Designing a minibinder against a GIY-YIG nuclease family protein

The target was a GIY-YIG nuclease family protein from Alphaproteobacteria, and the sequence used may be just one domain of it.

Target sequence: MDRQERKAAVAAYKERKPAWGVYAIICAATGEAWVGSSLRVDTQKNRIWFELGLGKSPHAALQAAWNQHGGSVFRFEELERLREDFPELERDDELKKRQALWQSRLQASAV

The starting design, a 74-residue minibinder: SPEIAAIIDIILEIIKAVAALIKEVEKLIKAVKGKDEKKAKKLEDLRQNLEAFRNYLKDDILPQAAKEEEEEEQ

Computed backbone of the complex, before any changes:
Amino acid sequence: MDRQERKAAVAAYKERKPAWGVYAIICAATGEAWVGSSLRVDTQKNRIWFELGLGKSPHAALQAAWNQHGGSVFRFEELERLREDFPELERDDELKKRQALWQSRLQASAV
Amino acid sequence: SPEIAAIIDIILEIIKAVAALIKEVEKLIKAVKGKDEKKAKKLEDLRQNLEAFRNYLKDDILPQAAKEEEEEEQ
Repeated sequence: MDRQERKAAVAAYKERKPAWGVYAIICAATGEAWVGSSLRVDTQKNRIWFELGLGKSPHAALQAAWNQHGGSVFRFEELERLREDFPELERDDELKKRQALWQSRLQASAV
Repeated sequence: SPEIAAIIDIILEIIKAVAALIKEVEKLIKAVKGKDEKKAKKLEDLRQNLEAFRNYLKDDILPQAAKEEEEEEQ
């Protein structure tokens, strides 16, 4: 079992397409938003929700809002994704730029 | 490296343990549902957090460890 699961997990990882993108975390109770970028925007929610559920987010304002309003009123939204063939050398700068634009548009804090 | 391979094996064992723990929490939710709805809600929050952790290990942590193992092979 462990060997089969190990092989399957490694193989699936190697076949995943890039998911470089910008996301928002939105508190429906207040309308407050936080915007970040990720190299795996398709799975980024898992880490964030786990950390928030434990009370261990590195983002104090987000954690405080989560504790105050409850996790059920929060949602995670993918805002934008870079095209699959985007040049890797330019990727990090482009993600920072697009994150900043979305932060401005949504009047959001950074995460 | 034998160290990274051991770390991958530990991550896989943790994933299995979390899956088993989720099943035990589901049994507890079933046992209290209809009797203590506040406790059932807290147990459901725990179940959801354990599920997020399991997915984080599978989708983020394990692939990172696998990538590091490949990078050591030069």

The site on the target was mostly helical and drew on two stretches of chain. One supplied Glu5, Arg6, Ala9, Val10, Tyr13, Lys14 and the loop residue Arg16. The other supplied Thr43, also in a loop, along with Asn46, Arg47, Trp49 and Phe50.

Every structure and effect on binding described here was computed, not measured. Each trial edited the best design so far, called the reference, and was judged against it.

1. A52I/A66I enlarged two alanines on the binder's second helix: Ala52 lay against target Trp49 and Phe50, and Ala66 against target Val10. The pair was predicted to be advantageous and became the reference. Ile52 kept the same aromatic partners, while Ile66 spread across target Ala9, Val10 and Tyr13. The first helix also gained packing with target Glu5 and Arg6, though binder Asn49 lost its contacts. Fuller hydrophobic coverage probably helped, but neither edit could be credited alone.

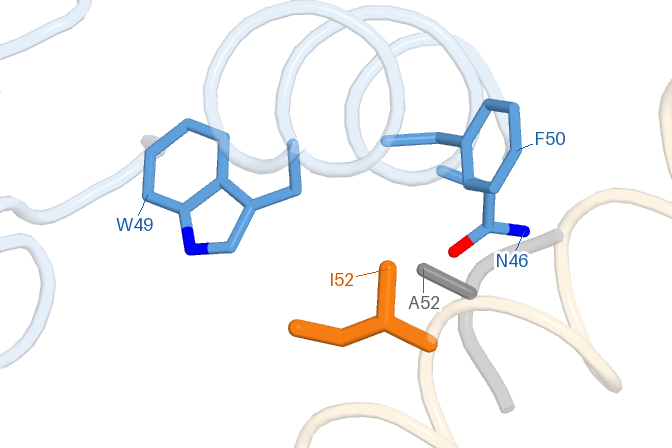
A52I beside target Asn46, Trp49 and Phe50, with the old side chain in gray, the new one in orange and target residues in blue. Throughout, dashed lines are the polar contacts of just the one model drawn; the description keeps to bonds found in a majority of the models.

2. I8D put an aspartate on the first helix, where Ile8 had rested against target Arg6. This was predicted to be severely damaging, and the binder could no longer be placed reliably. An acid might seem a natural partner for arginine, but the position probably needed nonpolar bulk to support the arginine's long side chain or the binder's own fold.

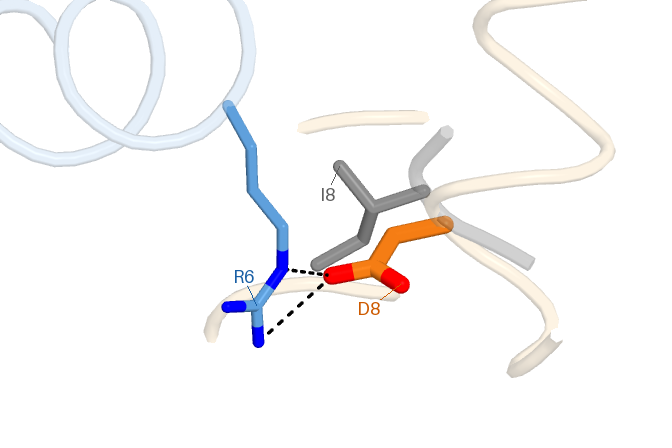
I8D next to target Arg6.

3. D9Y/D60W replaced two salt-bridging aspartates with aromatics: Asp9 had paired with target Arg6, and Asp60 with target Arg47. The combination was predicted to be damaging. Tyr9 touched target Met1 and Arg6, while Trp60 reached Arg40, Thr43, Gln44 and Arg47 and hydrogen-bonded to the Thr43 backbone. The wider contact apparently did not make up for the charge pairing lost at these positions.

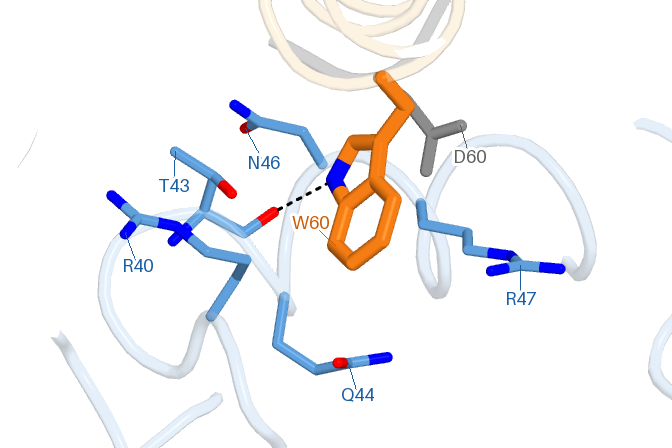
D60W among target Arg40, Thr43, Gln44, Asn46 and Arg47.

4. L12I moved the branch point of a side chain that lay against target Glu5 and Arg6. Predicted to be advantageous, the edit was carried into the reference. Ile12 touched the same residues as the leucine had, so the contacts did not explain the gain, although a subtly better fit was possible.

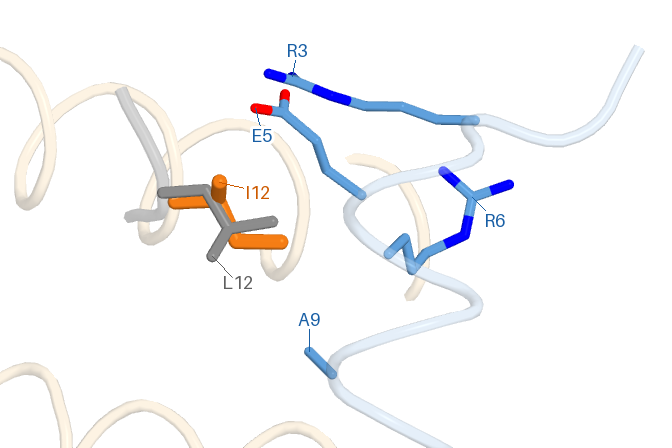
L12I with target Arg3, Glu5, Arg6 and Ala9.

5. A5E/I8V altered binder Ala5 and Ile8, both of which leaned on target Arg6. Together the edits were predicted to be damaging. The new glutamate hydrogen-bonded to Arg6 through its backbone, and Val8 stayed in contact, but binder Asp9 lost its packing with Arg6 and Ile12 left target Glu5. A looser first helix may have outweighed the salt bridges gained by binder Glu69 and Glu70.

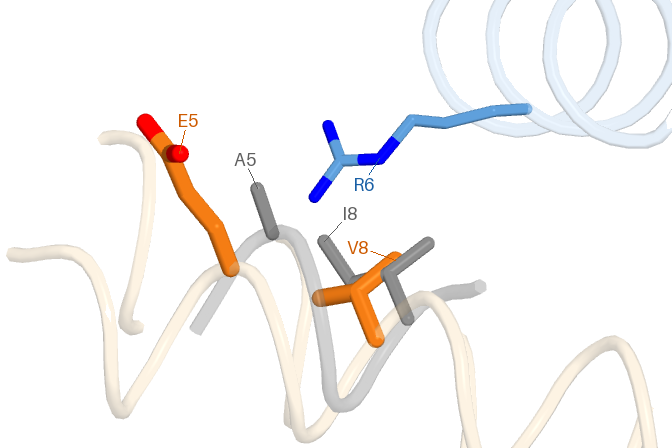
A5E/I8V around target Arg6.

6. D9E/Y56F lengthened the acid paired with target Arg6 and removed the hydroxyl from Tyr56, which sat against target Arg47 and Phe50. The prediction was that this was damaging. Both new residues kept their partners, salt bridge included, leaving no evident cause in the contacts.

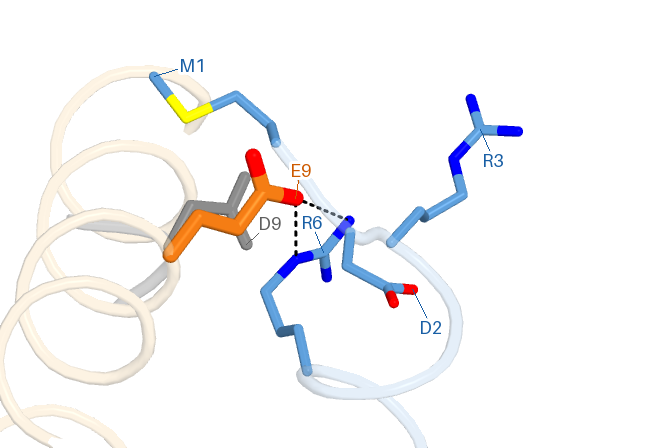
D9E near target Met1, Asp2, Arg3 and Arg6.

7. N55D/Y56F combined the same ring edit with a negative charge in place of Asn55, a neighbor of target Asn46. This pair was predicted to be tolerated, with no real gain, so the reference stood. Asp55 still met Asn46, and Phe56 still met target Arg47 and Phe50, suggesting that shape mattered more here than the polar groups did.

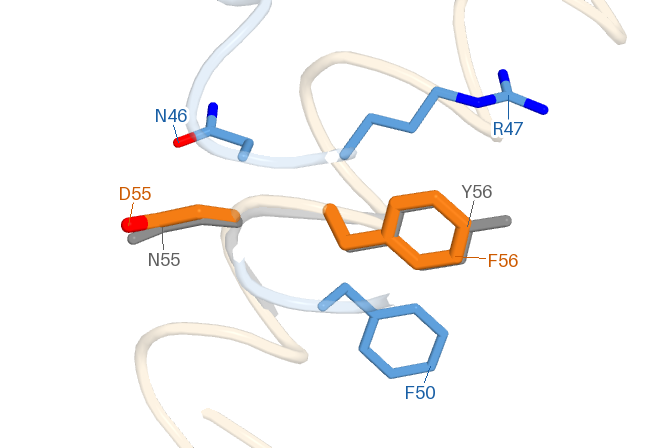
N55D/Y56F facing target Asn46, Arg47 and Phe50.

8. I12N/P63D made two nonpolar positions polar: Ile12 had touched target Glu5 and Arg6, and Pro63 had touched target Tyr13. The edits were predicted to be highly damaging, and no dependable bound arrangement emerged. Burying polar groups is costly and may have disrupted packing on both helices, though either edit could have been responsible.

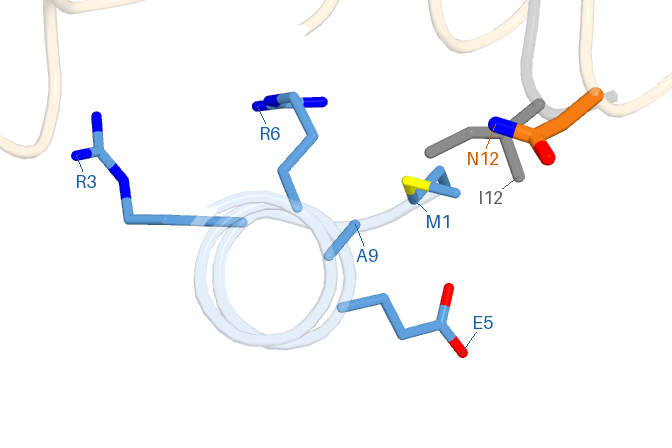
I12N with target Met1, Arg3, Glu5, Arg6 and Ala9.

9. Q64E/E70Q shifted a charge along the interface edge, where Gln64 grazed target Arg47 and Glu70 brushed target Tyr13 and Lys14. The swap was predicted to be tolerated but was not kept. Glu64 made no lasting contact, and Gln70 only skimmed target Val10, Tyr13 and Lys14. Both were probably too loosely engaged to matter.

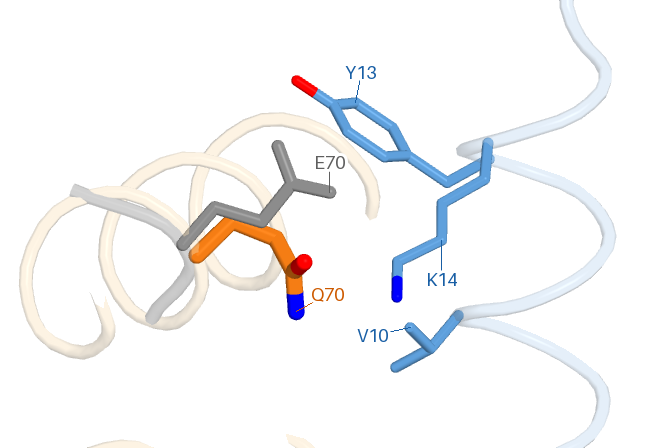
E70Q beside target Val10, Tyr13 and Lys14.

10. I52L/D60G reshaped the residue on target Trp49 and Phe50 and removed the side chain paired with target Arg47. The result was predicted to be damaging. Leu52 retained both aromatic partners, but Gly60 had no stable contact, and binder Lys16 lost its packing with target Glu5. Glycine may have cost both contact and helix stability, although a leucine effect could not be excluded.

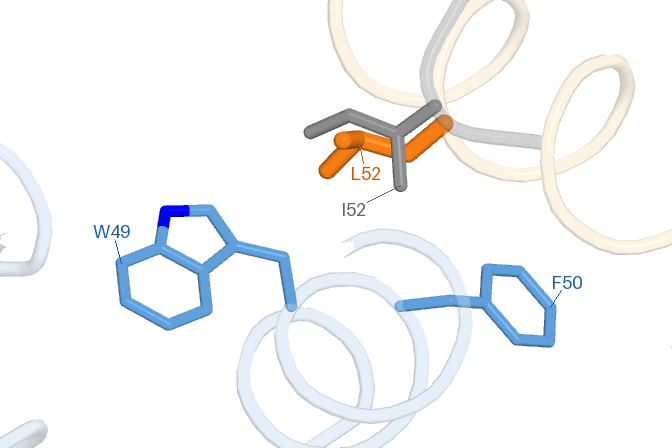
I52L against target Trp49 and Phe50.

11. Y56F alone trimmed the ring lying against target Arg47 and Phe50. It was predicted to be tolerated, and the reference was unchanged. Phe56 held the same contacts, so the hydroxyl seemed dispensable. This pointed to D9E as the likely problem in trial 6, perhaps because the longer acid fitted less neatly against target Arg6.

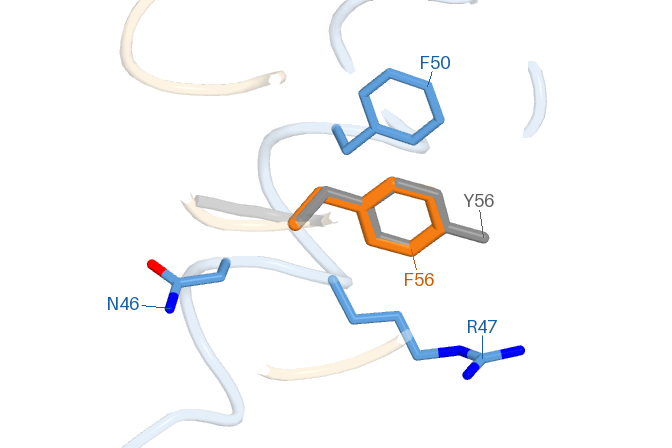
Y56F with target Asn46, Arg47 and Phe50.

12. D60N neutralized the aspartate that formed a salt bridge with target Arg47. The edit was predicted to be neutral for binding and was not adopted. Asn60 lost the bridge but stayed against the arginine, suggesting that the charge was not essential.

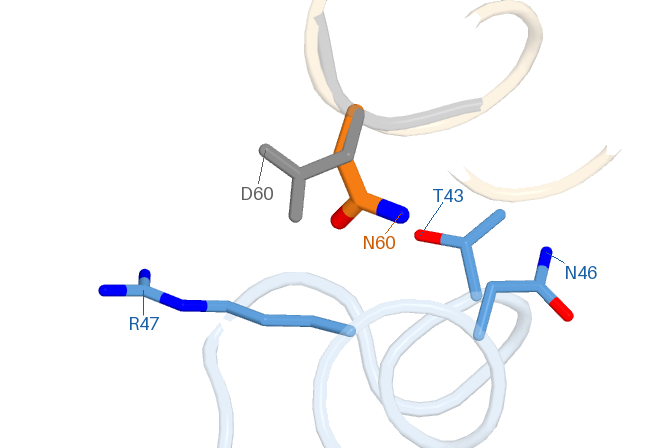
D60N near target Thr43, Asn46 and Arg47.

13. A5P/E70D put proline where Ala5 met target Arg6 and shortened Glu70, which lightly touched target Tyr13 and Lys14. These edits were predicted to be strongly damaging. Pro5 hardly reached Arg6, binder Asp9 lost its packing there, and Asp70 remained marginal. Distortion of the first helix by proline was a plausible cause, though it was not tested alone.

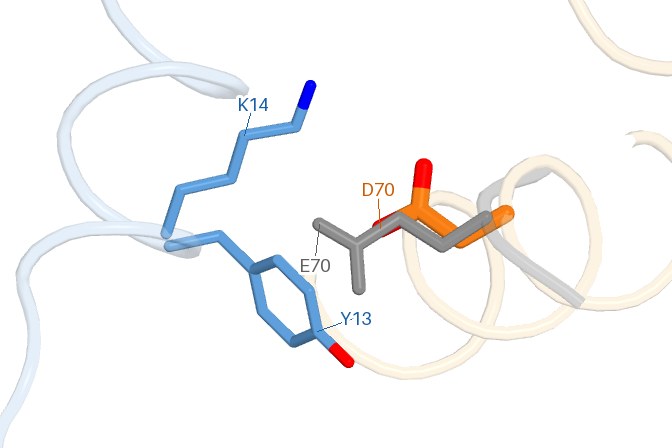
E70D beside target Tyr13 and Lys14.

14. Y56F/E70L again trimmed the ring on target Arg47 and Phe50, and placed leucine where Glu70 skimmed target Tyr13 and Lys14. The combination was predicted to be advantageous, and both edits entered the reference. Phe56 kept its partners, while Leu70 settled against target Val10, Tyr13 and Lys14. Since Y56F alone had changed little, the gain probably came from leucine covering this partly nonpolar patch, which glutamate, glutamine and aspartate had only grazed.

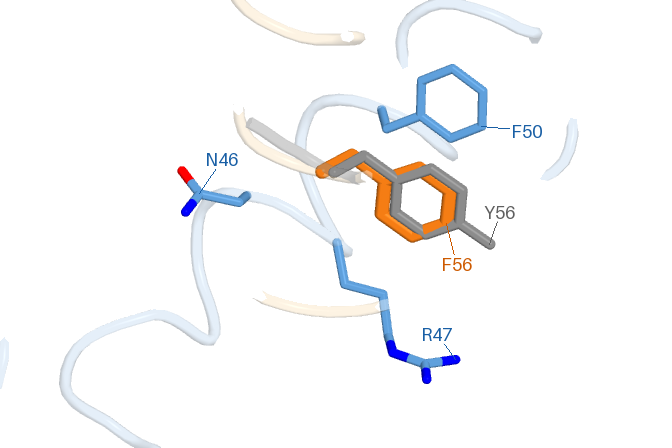
Y56F alongside target Asn46, Arg47 and Phe50.

15. D60N/E69Y removed the charge facing target Arg47 and replaced Glu69, which had no persistent target contact in the reference. Predicted to be merely tolerated, the pair was set aside. Asn60 stayed against Arg47, and Tyr69 reached target Val10. The extra contact apparently added little, or was offset by the lost salt bridge.

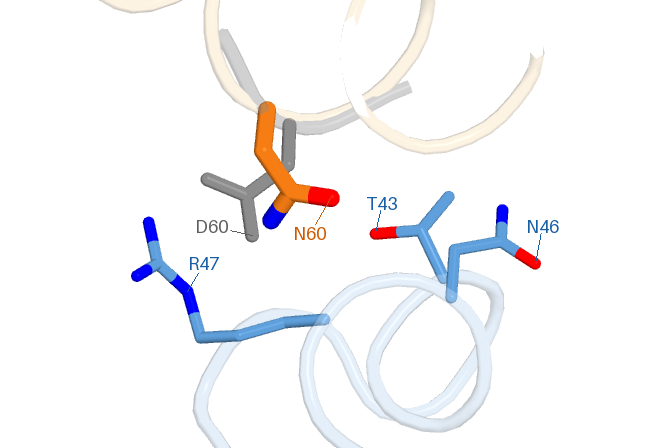
D60N with target Thr43, Asn46 and Arg47.

16. E13P/D60N replaced binder Glu13, which sat near the like-charged target Glu5, and again neutralized the partner of target Arg47. The change was predicted to be severely damaging. Pro13 made no stable contact, and Asn60 hydrogen-bonded to the target Thr43 backbone instead of meeting Arg47. Binder Ala5 and Asp9 lost packing with target Arg6, as did Asn55 with target Asn46. Because D60N had been tolerated before, the likely cause was proline breaking the helix, which would outweigh any relief of charge repulsion.

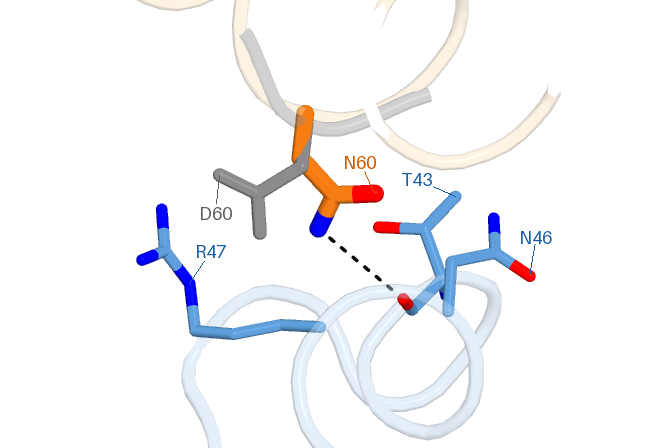
D60N beside target Thr43, Asn46 and Arg47.

The best design came from trial 14. It carried L12I/A52I/Y56F/A66I/E70L, had a confidently modelled interface, and was predicted to be far better than the start.

Final sequence: SPEIAAIIDIIIEIIKAVAALIKEVEKLIKAVKGKDEKKAKKLEDLRQNLEIFRNFLKDDILPQAIKEELEEEQ

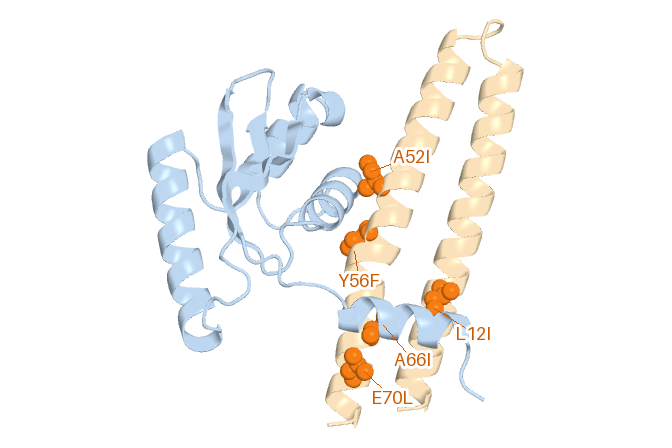
The final complex, with the target in pale blue, the binder in pale orange and side chains changed from the start as orange spheres.

On the binder's first helix, the predictions favored a close fit around target Arg6: a small Ala5, nonpolar Ile8 and Ile12, and the short acid Asp9. Binder Lys16 added a salt bridge to target Glu5.

On the second helix, they favored hydrophobic coverage of two patches. Ile52, Phe53 and an aromatic ring at position 56 covered the area around target Arg47, Trp49 and Phe50. Pro63, Ile66, Lys67 and Leu70 gathered around target Tyr13, with the isoleucine and leucine also reaching Val10. Between the patches, polar side chains served: Asn55 and Asp59 met target Asn46, and position 60 accepted aspartate or asparagine against target Arg47.

The predictions disfavored designs with new prolines in the first helix, polar replacements for its isoleucines, or larger residues at position 9, as well as those with glycine or tryptophan at position 60, though most of that evidence came from paired edits. Added contacts alone were no guarantee of a predicted gain, and the favored designs fitted nonpolar side chains to the target while keeping Arg6 closely surrounded.